# Side-chain swaps in a minibinder against carbon monoxide dehydrogenase subunit G

The target was carbon monoxide dehydrogenase subunit G from Sphingomonadaceae, or possibly one domain of it. Its site was a mostly helical surface of hydrophobic and acidic side chains, bordered by loops.

Target sequence: MTISIDATIDAPLERVWAMISDFKNLQRWHPLVERCETKGEGEGAVRTVYFADSWAAEKLERLDQEQHVLHYAIIDGSNPAATGLRGEISLMAADEGRTKLTWISGVDPARADAQALDDYLRIYYPDRIEHLREALRPSNG

Starting binder, 92 residues: MSSEEEEDEKREEVVALLEELRKVLREAANSPLEEFPHLKPIVEELIEKIGEELGKVPEQVRQIFGAFFRMNEQRFQMIKRRFRRRARRARR

Modelled complex:
């Protein structure tokens, strides 16, 4: 089951990319992250992200600074349904100095919980994108 | 109606309520001071309803959605604190 979410972000490509590709600092656009511990740098790095009552370990599988493409995989965590999920975020310049973001993921249809997981990701990814928009909005003085 | 269809309907209801919660929280986070008091009880009713509906789904489904629900509950607390600070500053 393939999930593809497109969004337009009201920020320049370089600003959006700087936020997303800062692998060690997920809390910059995930406000509920309590702690993020990262081993390694660049491709192959693993971040362990802690929330109040859950955690996930994510491996950076591809980081293409020129094409603005990032691939990740969830390799462990407190929610076993998420282990094995892979995702791809890619950015392109859009009109008016904006950015087009594409988030691609998928759920193995053979999983017993496949439909529930697919339903969840379709509300989770748009929520992450909205928090990204919030993080990129200019601060009110 | 089959047992599988009943489970699908219960899961879909949780999804719909969570989507509505996400939308109302976004509205609340961006609301003017005088609008937040009207949005607050709407969010509270949604949170209560989602808690009830999560009790009706299988445990495996509850585990998938529970973390997301708790994240949004925490976000609501952050929004309420921000509103209180905004309200105090505006009275000056």
């Amino acid at each position: 089951m393939t999930i593809s979410i497109d969004a337009t972000i009201d920020a320049p490509l370089e600003r959006v990319w700087a936020m997303i590709s800062d692998f060690k600092n997920l809390q910059r656009w995930h406000p509920l992250v309590e702690r993020c511990e990262t081993k390694g740098e660049g491709e192959g790095a693993v971040r362990t992200v802690y929330f109040a009552d859950s955690w996930a370990a994510e491996k950076l599988e591809r980081l293409d600074q020129e094409q603005h493409v990032l691939h990740y995989a969830i390799i462990d965590g407190s929610n076993p349904a998420a282990t094995g999920l892979r995702g791809e975020i890619s950015l392109m310049a859009a009109d008016e100095g904006r950015t087009k973001l594409t988030w691609i993921s998928g759920v193995d249809p053979a999983r017993a919980d496949a439909q529930a997981l697919d339903d969840y990701l379709r509300i989770y990814y748009p929520d992450r994108i909205e928090h990204l928009r919030e993080a990129l909005r200019p601060s009110n003085g | 109606m089959s047992s599988e269809e009943e489970e699908d309907e219960k899961r879909e209801e949780v999804v719909a309520l969570l989507e509505e919660l996400r939308k109302v929280l976004r509205e609340a986070a961006n609301s003017p001071l005088e609008e937040f008091p009207h949005l607050k009880p709407i969010v509270e009713e949604l949170i209560e309803k989602i808690g009830e509906e999560l009790g009706k789904v299988p445990e495996q489904v509850r585990q998938i959605f529970g973390a997301f629900f708790r994240m949004n509950e925490q976000r609501f607390q952050m929004i309420k604190r921000r509103f209180r600070r905004r309200a105090r500053r505006a009275r000056r």

All structures and binding outcomes here were computed by a predictive model, and none was measured experimentally. Each variant was made from the best design so far, called the parent sequence, and compared with it. Swaps always refer to the binder.

## Contacts along binder helices 1 and 3

The first variant combined R11→I and V15→M in helix 1. R11 had lain against target Q115 and A116 and formed a salt bridge with D119, which V15 also touched. The pair probably impaired binding severely. The binder could no longer be placed reliably, perhaps partly because isoleucine cannot pair with an acid.

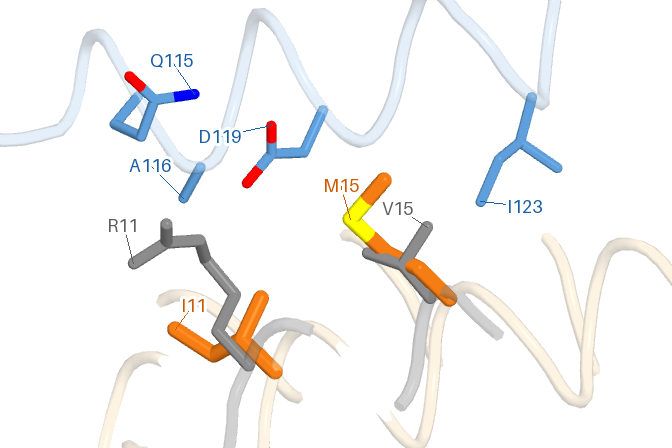
R11→I and V15→M near target Q115, A116 and D119, with old side chains gray, new ones orange and target residues blue. These views use one predicted model apiece and draw its polar contacts as dashes; only those that persist from model to model count as bonds in the text.

In helix 3, F68→W was paired with R70→Q. F68 had contacted target Y120, I123, Y124 and D127, while R70 formed a salt bridge with target D53. The result was a looser predicted binder than the parent sequence. W68 kept only Y120 and I123, and Q70 hydrogen-bonded to D53. A poorly fitting larger ring or the lost charge pair could have been responsible.

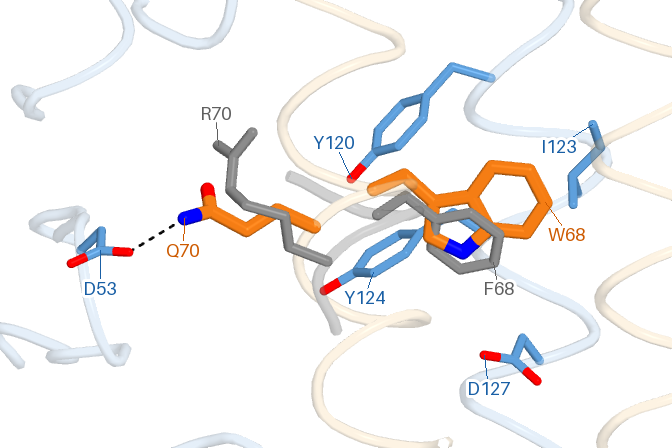
F68→W and R70→Q with target D53, Y120, I123, Y124 and D127.

R26→M and F65→H altered a helix 1 contact with target E130 and a helix 3 contact with target A116, D119, Y120 and I123. The computed binding call was a loss. M26 still met E130, but H65 and binder L18 both lost I123, suggesting poorer coverage of this hydrophobic patch.

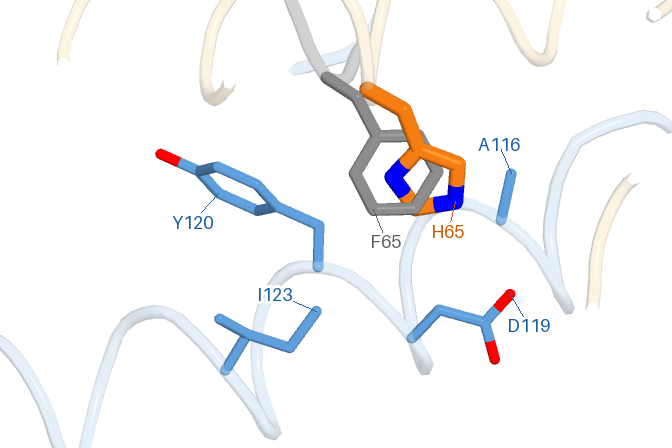
F65→H with target A116, D119, Y120 and I123.

Q63→H, I64→L and M71→I came together in helix 3. Q63 had grazed target N79, I64 had met target A81, D113, A116 and Y120, and M71 had reached target H30, L32 and F51. This variant was predicted to engage the target less strongly than its parent. H63 found no lasting partner, L64 kept only Y120, and I71 only L32. Both of those replacements were still hydrophobic, so shape may have mattered.

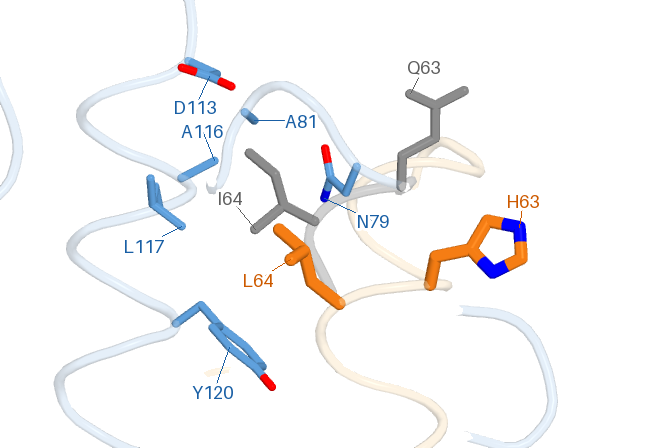
I64→L and Q63→H with target N79, A81, D113, A116 and Y120.

## The target's L32 loop and the neighboring helix

R75→F replaced a helix 3 arginine that had rested on and hydrogen-bonded to target H131 and formed a salt bridge with E134. Introduced into the parent sequence, it produced no net change in predicted binding and was not kept. F75 lay against H131, where ring packing may have offset the lost polar bonds.

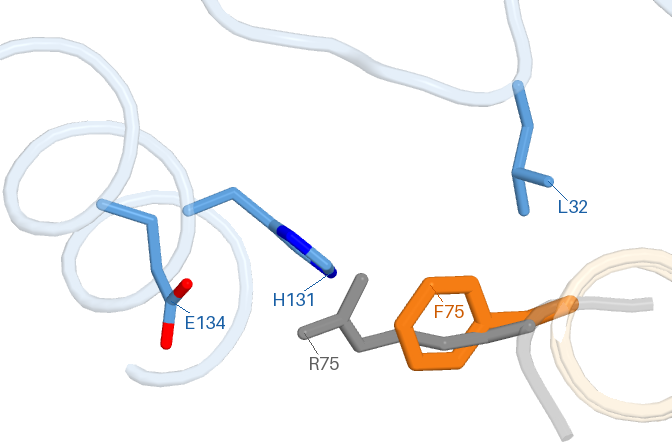
R75→F with target L32, H131 and E134.

M71→E put an acid where methionine had touched target H30, L32 and F51. In silico it looked like a wash, and the parent stood. E71 retained only L32, suggesting that methionine's wider contacts were dispensable.

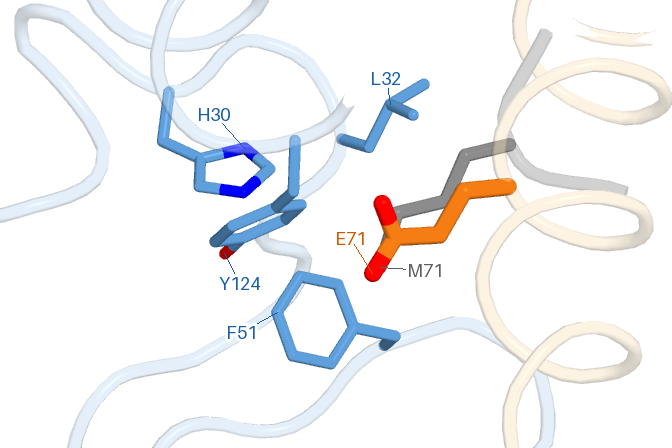
M71→E with target H30, L32 and F51.

The next variant carried R26→K, F65→Y and Q74→E. R26 had touched target E130, F65 the patch around target Y120, and Q74 target L32. Together the swaps probably weakened binding greatly. No dependable pose emerged, so contacts could not identify the cause.

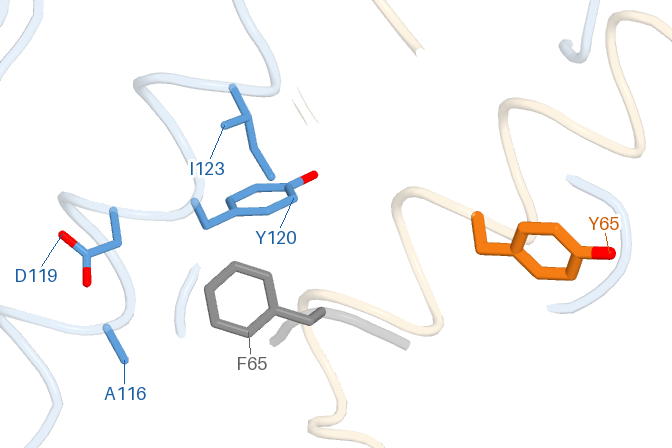
F65→Y, laid onto the earlier design's pose, with target A116, D119, Y120 and I123.

R26→H was evaluated with M71→E, changing the residues that met target E130 and target H30, L32 and F51, respectively. The resulting binder was predicted to be tighter and became the parent sequence. H26 hydrogen-bonded to target E130 and E134, while E71 touched L32 and F51 and formed a salt bridge with target R128. Binder N30 also gained a hydrogen bond to target R137. Since M71→E alone had been neutral, the gain plausibly required histidine, by itself or together with the glutamate.

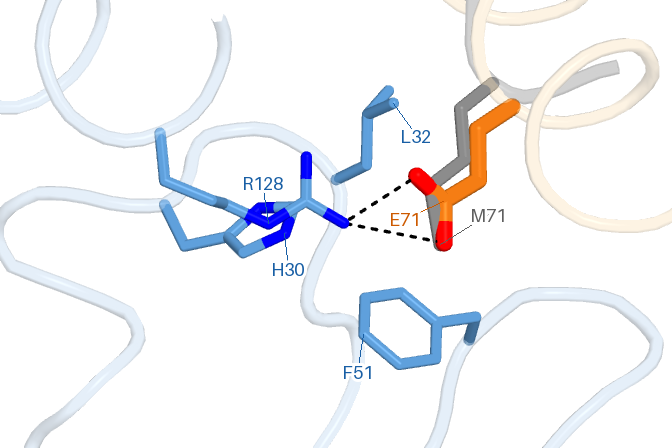
M71→E with target H30, L32, F51 and R128.

V15→I and R22→K changed helix 1 residues resting on target D119 and D127, respectively. The modelled call was a loss of binding. Both contacts survived, but binder R11 lost target Q115, binder N30 its bond to R137, and binder E71 its contact with F51. Even these conservative swaps may have disturbed how the helices sat.

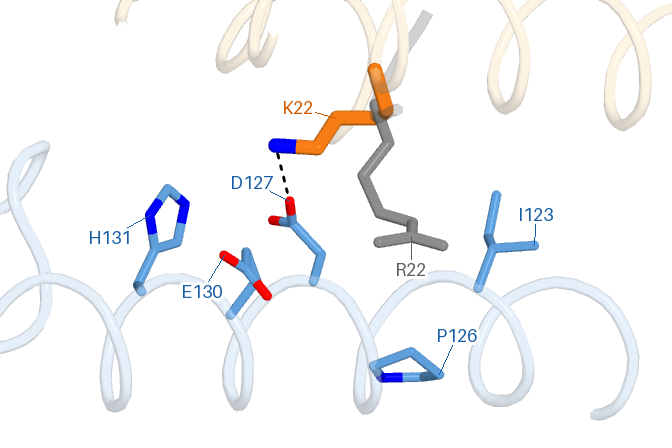
R22→K with target I123, P126, D127 and E130.

R75→F was tried again, now in a parent where R75 touched target L32 and paired with E134. It produced a large gain in predicted binding and was carried forward. F75 packed against target L32 and H131, and binder H26, N30 and M78 gained packing with target H131, E134 and P31, respectively. The ring probably suited the surface between leucine and histidine. Arginine had already lost its H131 hydrogen bond in this background, which may explain why the same swap had earlier been neutral.

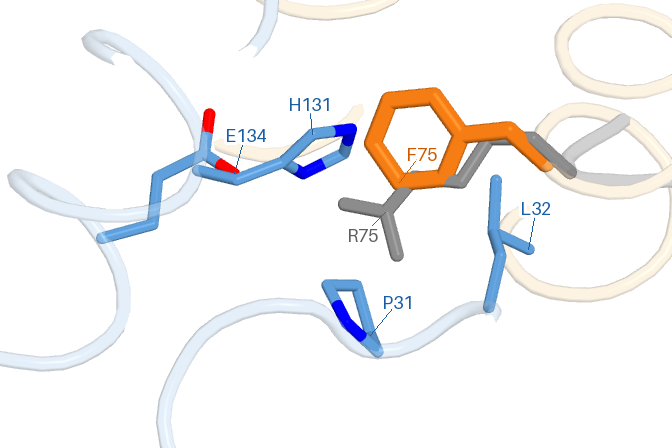
R75→F with target P31, L32, H131 and E134.

## Around target E130 and E134

A29→N changed a helix 1 residue that brushed target E134, and the accompanying G51→A changed a helix 2 residue with no stable target contact. Computationally the pair came out about even and was not retained. N29 hydrogen-bonded to E134, while A51 stayed off the target. A surface hydrogen bond may do little more than replace one to water.

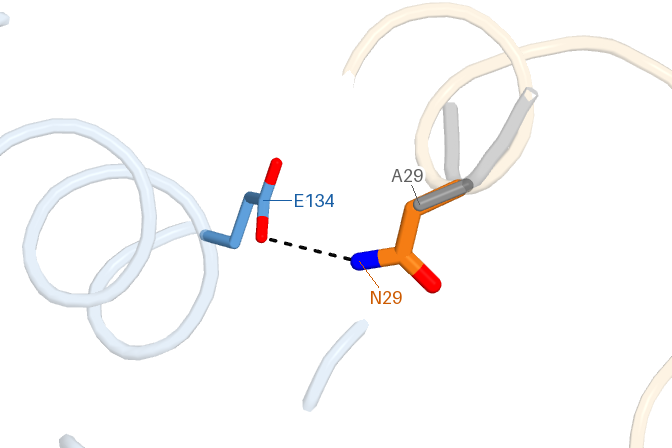
A29→N with target E134.

H26→N replaced a ring that had hydrogen-bonded to target D127 and E134 and lain against E130 and H131. This single swap was predicted to impair binding severely. N26 only skimmed E130, and binder N30 and E71 lost packing with target E134 and F51, respectively. Asparagine can form hydrogen bonds too, but apparently lacked histidine's reach and flat packing surface.

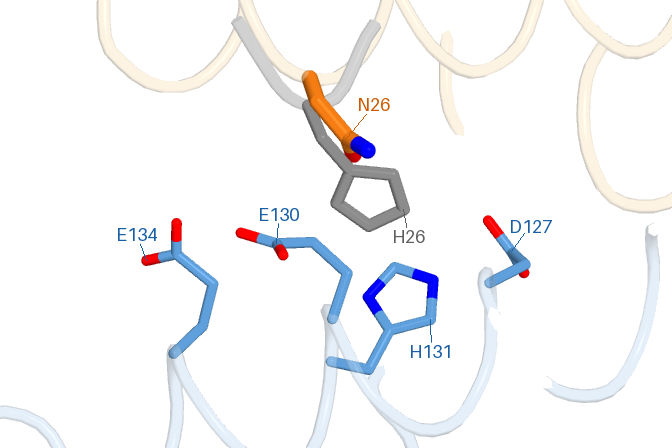
H26→N with target D127, E130, H131 and E134.

## The target's Y120–I123 patch and its surroundings

R22→K was combined with F68→L. R22 had contacted target P126 and D127, and F68 target Y120, I123, Y124 and D127. The modelled binder was looser than the parent sequence. K22 kept only D127, and L68 only Y120 and I123. Both variants containing K22 lost ground, hinting that arginine's broader head group fitted better, although neither isolated it.

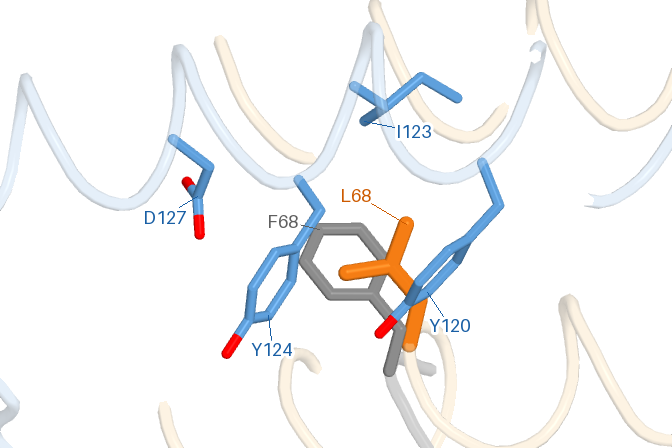
F68→L with target Y120, I123, Y124 and D127.

R22→M, F65→I and F68→D replaced the arginine on target P126 and D127 and both rings over target Y120 and I123. The computed call was a heavy loss. The binder shifted, leaving M22 and D68 with glancing contacts and I65 with no persistent one. Removing both rings and putting a charge against hydrophobic surface probably undermined the interface's center.

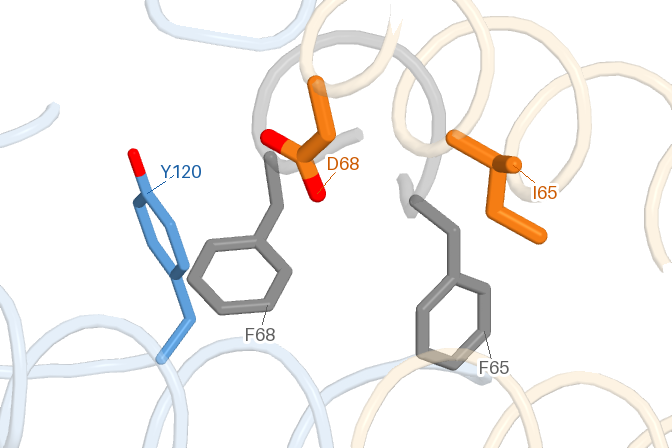
F68→D and F65→I near target Y120, with the old binder laid onto the new pose.

F68→L was next combined with N72→F and M78→L, all in helix 3. F68 had covered target Y120, I123, Y124 and D127, N72 had scarcely reached D127, and M78 had rested on target P31. The variant was predicted to engage the target more strongly and became the parent sequence. L68 held Y120 and I123, F72 covered I123 and D127, and L78 kept P31, though binder F65 lost Y120 and I123. Leucine at 68 may have made room for a ring one turn along, but no swap was tested alone.

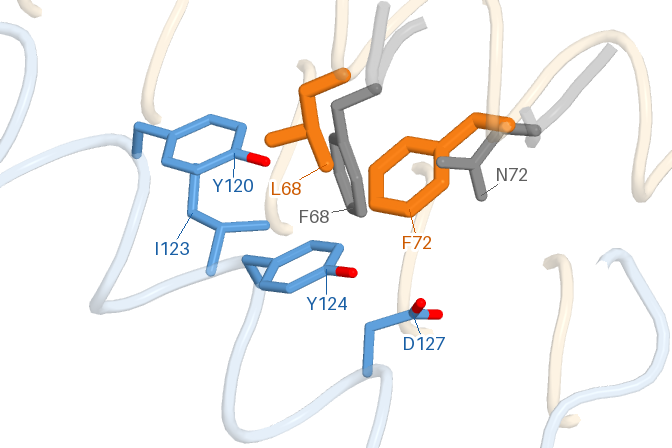
F68→L and N72→F with target Y120, I123, Y124 and D127.

E19→F, F65→Y and F72→Y followed. E19 in helix 1 had grazed target I123, F65 had met target A116 and D119, and F72 target I123 and D127. The swaps produced a loss in predicted binding. F19 remained marginal and Y72 kept the same partners, while Y65 hydrogen-bonded to the A116 backbone and traded D119 for Y120. These contacts did not explain the loss, though partly burying hydroxyl groups can be costly.

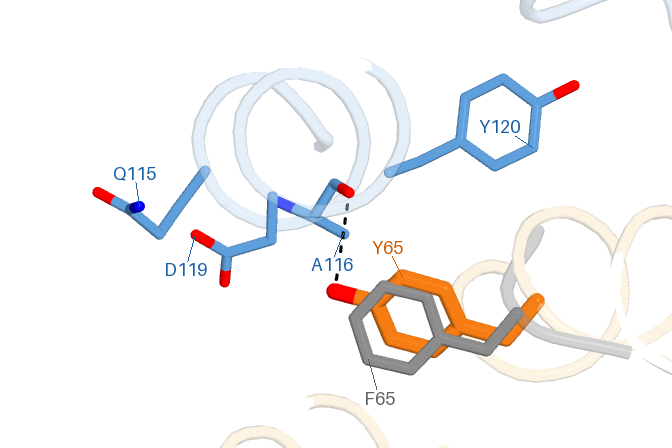
F65→Y with target Q115, A116, D119 and Y120.

E19→A and F75→Y changed the light contact with target I123 and the ring on target L32 and H131. In silico they looked neutral, and the parent stayed. A19 packed against I123, and Y75 added target P31 and a hydrogen bond to E134. The hydroxyl seemed tolerated beside an acid, but the extra contacts brought no evident benefit.

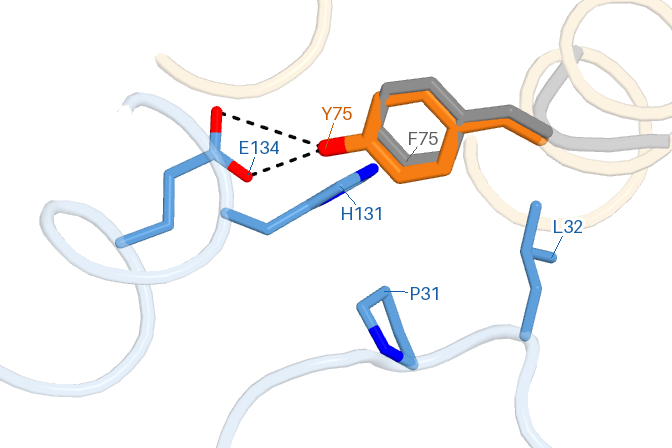
F75→Y with target P31, L32, H131 and E134.

V15→Y and Q74→Y enlarged residues that had touched target D119 and L32, respectively. The variant was expected to bind about as strongly as its parent and was not adopted. Y15 added target I123, while Y74 left L32 for target A52 and D53. Both positions apparently had room for a ring.

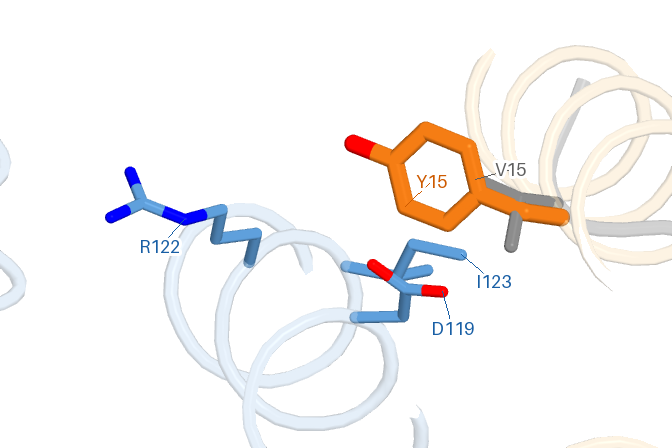
V15→Y with target D119, R122 and I123.

A29→N was paired with F65→V, where A29 had brushed target E134 and F65 had rested on target A116 and D119. The pair produced a large loss in predicted binding, with no reliable placement on the target. Because N29 had been tolerated in an earlier background, suspicion fell on the much shorter valine.

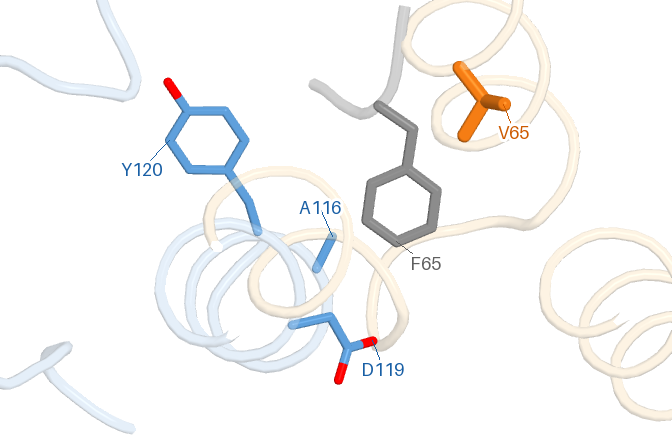
F65→V, laid onto the earlier design's pose, with target A116, D119 and Y120.

## The whole interface

The best design carried R26→H, F68→L, M71→E, N72→F, R75→F and M78→L. It was predicted to bind far better than the start, with a confidently modelled interface.

Final sequence: MSSEEEEDEKREEVVALLEELRKVLHEAANSPLEEFPHLKPIVEELIEKIGEELGKVPEQVRQIFGALFREFEQFFQLIKRRFRRRARRARR

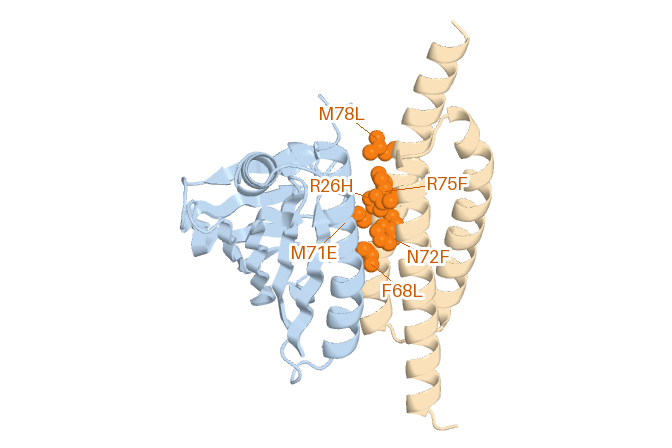
The final complex, with the target pale blue, the binder pale orange and side chains that differ from the start as orange spheres.

The predictions favored a hydrophobic face on binder helix 3. I64, F65, L68 and F72 covered the target helix from A116 to D127, while F75 and L78 reached target L32, H131 and P31. On binder helix 1, they favored L18 against target I123, flanked by polar partners for the target's acids: R11 for D119, R22 for D127, and H26 and N30 for E134. Single swaps gave the clearest support to histidine at 26 and phenylalanine at 75, the latter only once H26 and E71 were present. E71 itself was less secure, ending near the like charge of target D127.

The predictions disfavored every variant that replaced binder R11, R22, I64, F65 or R70, or put tryptophan or aspartate at 68, although all of these included other swaps. Asparagine at 26 was disfavored on its own. Variants that added hydrogen bonds at 29 or 75, or bulk at 15 and 74, offered no predicted advantage.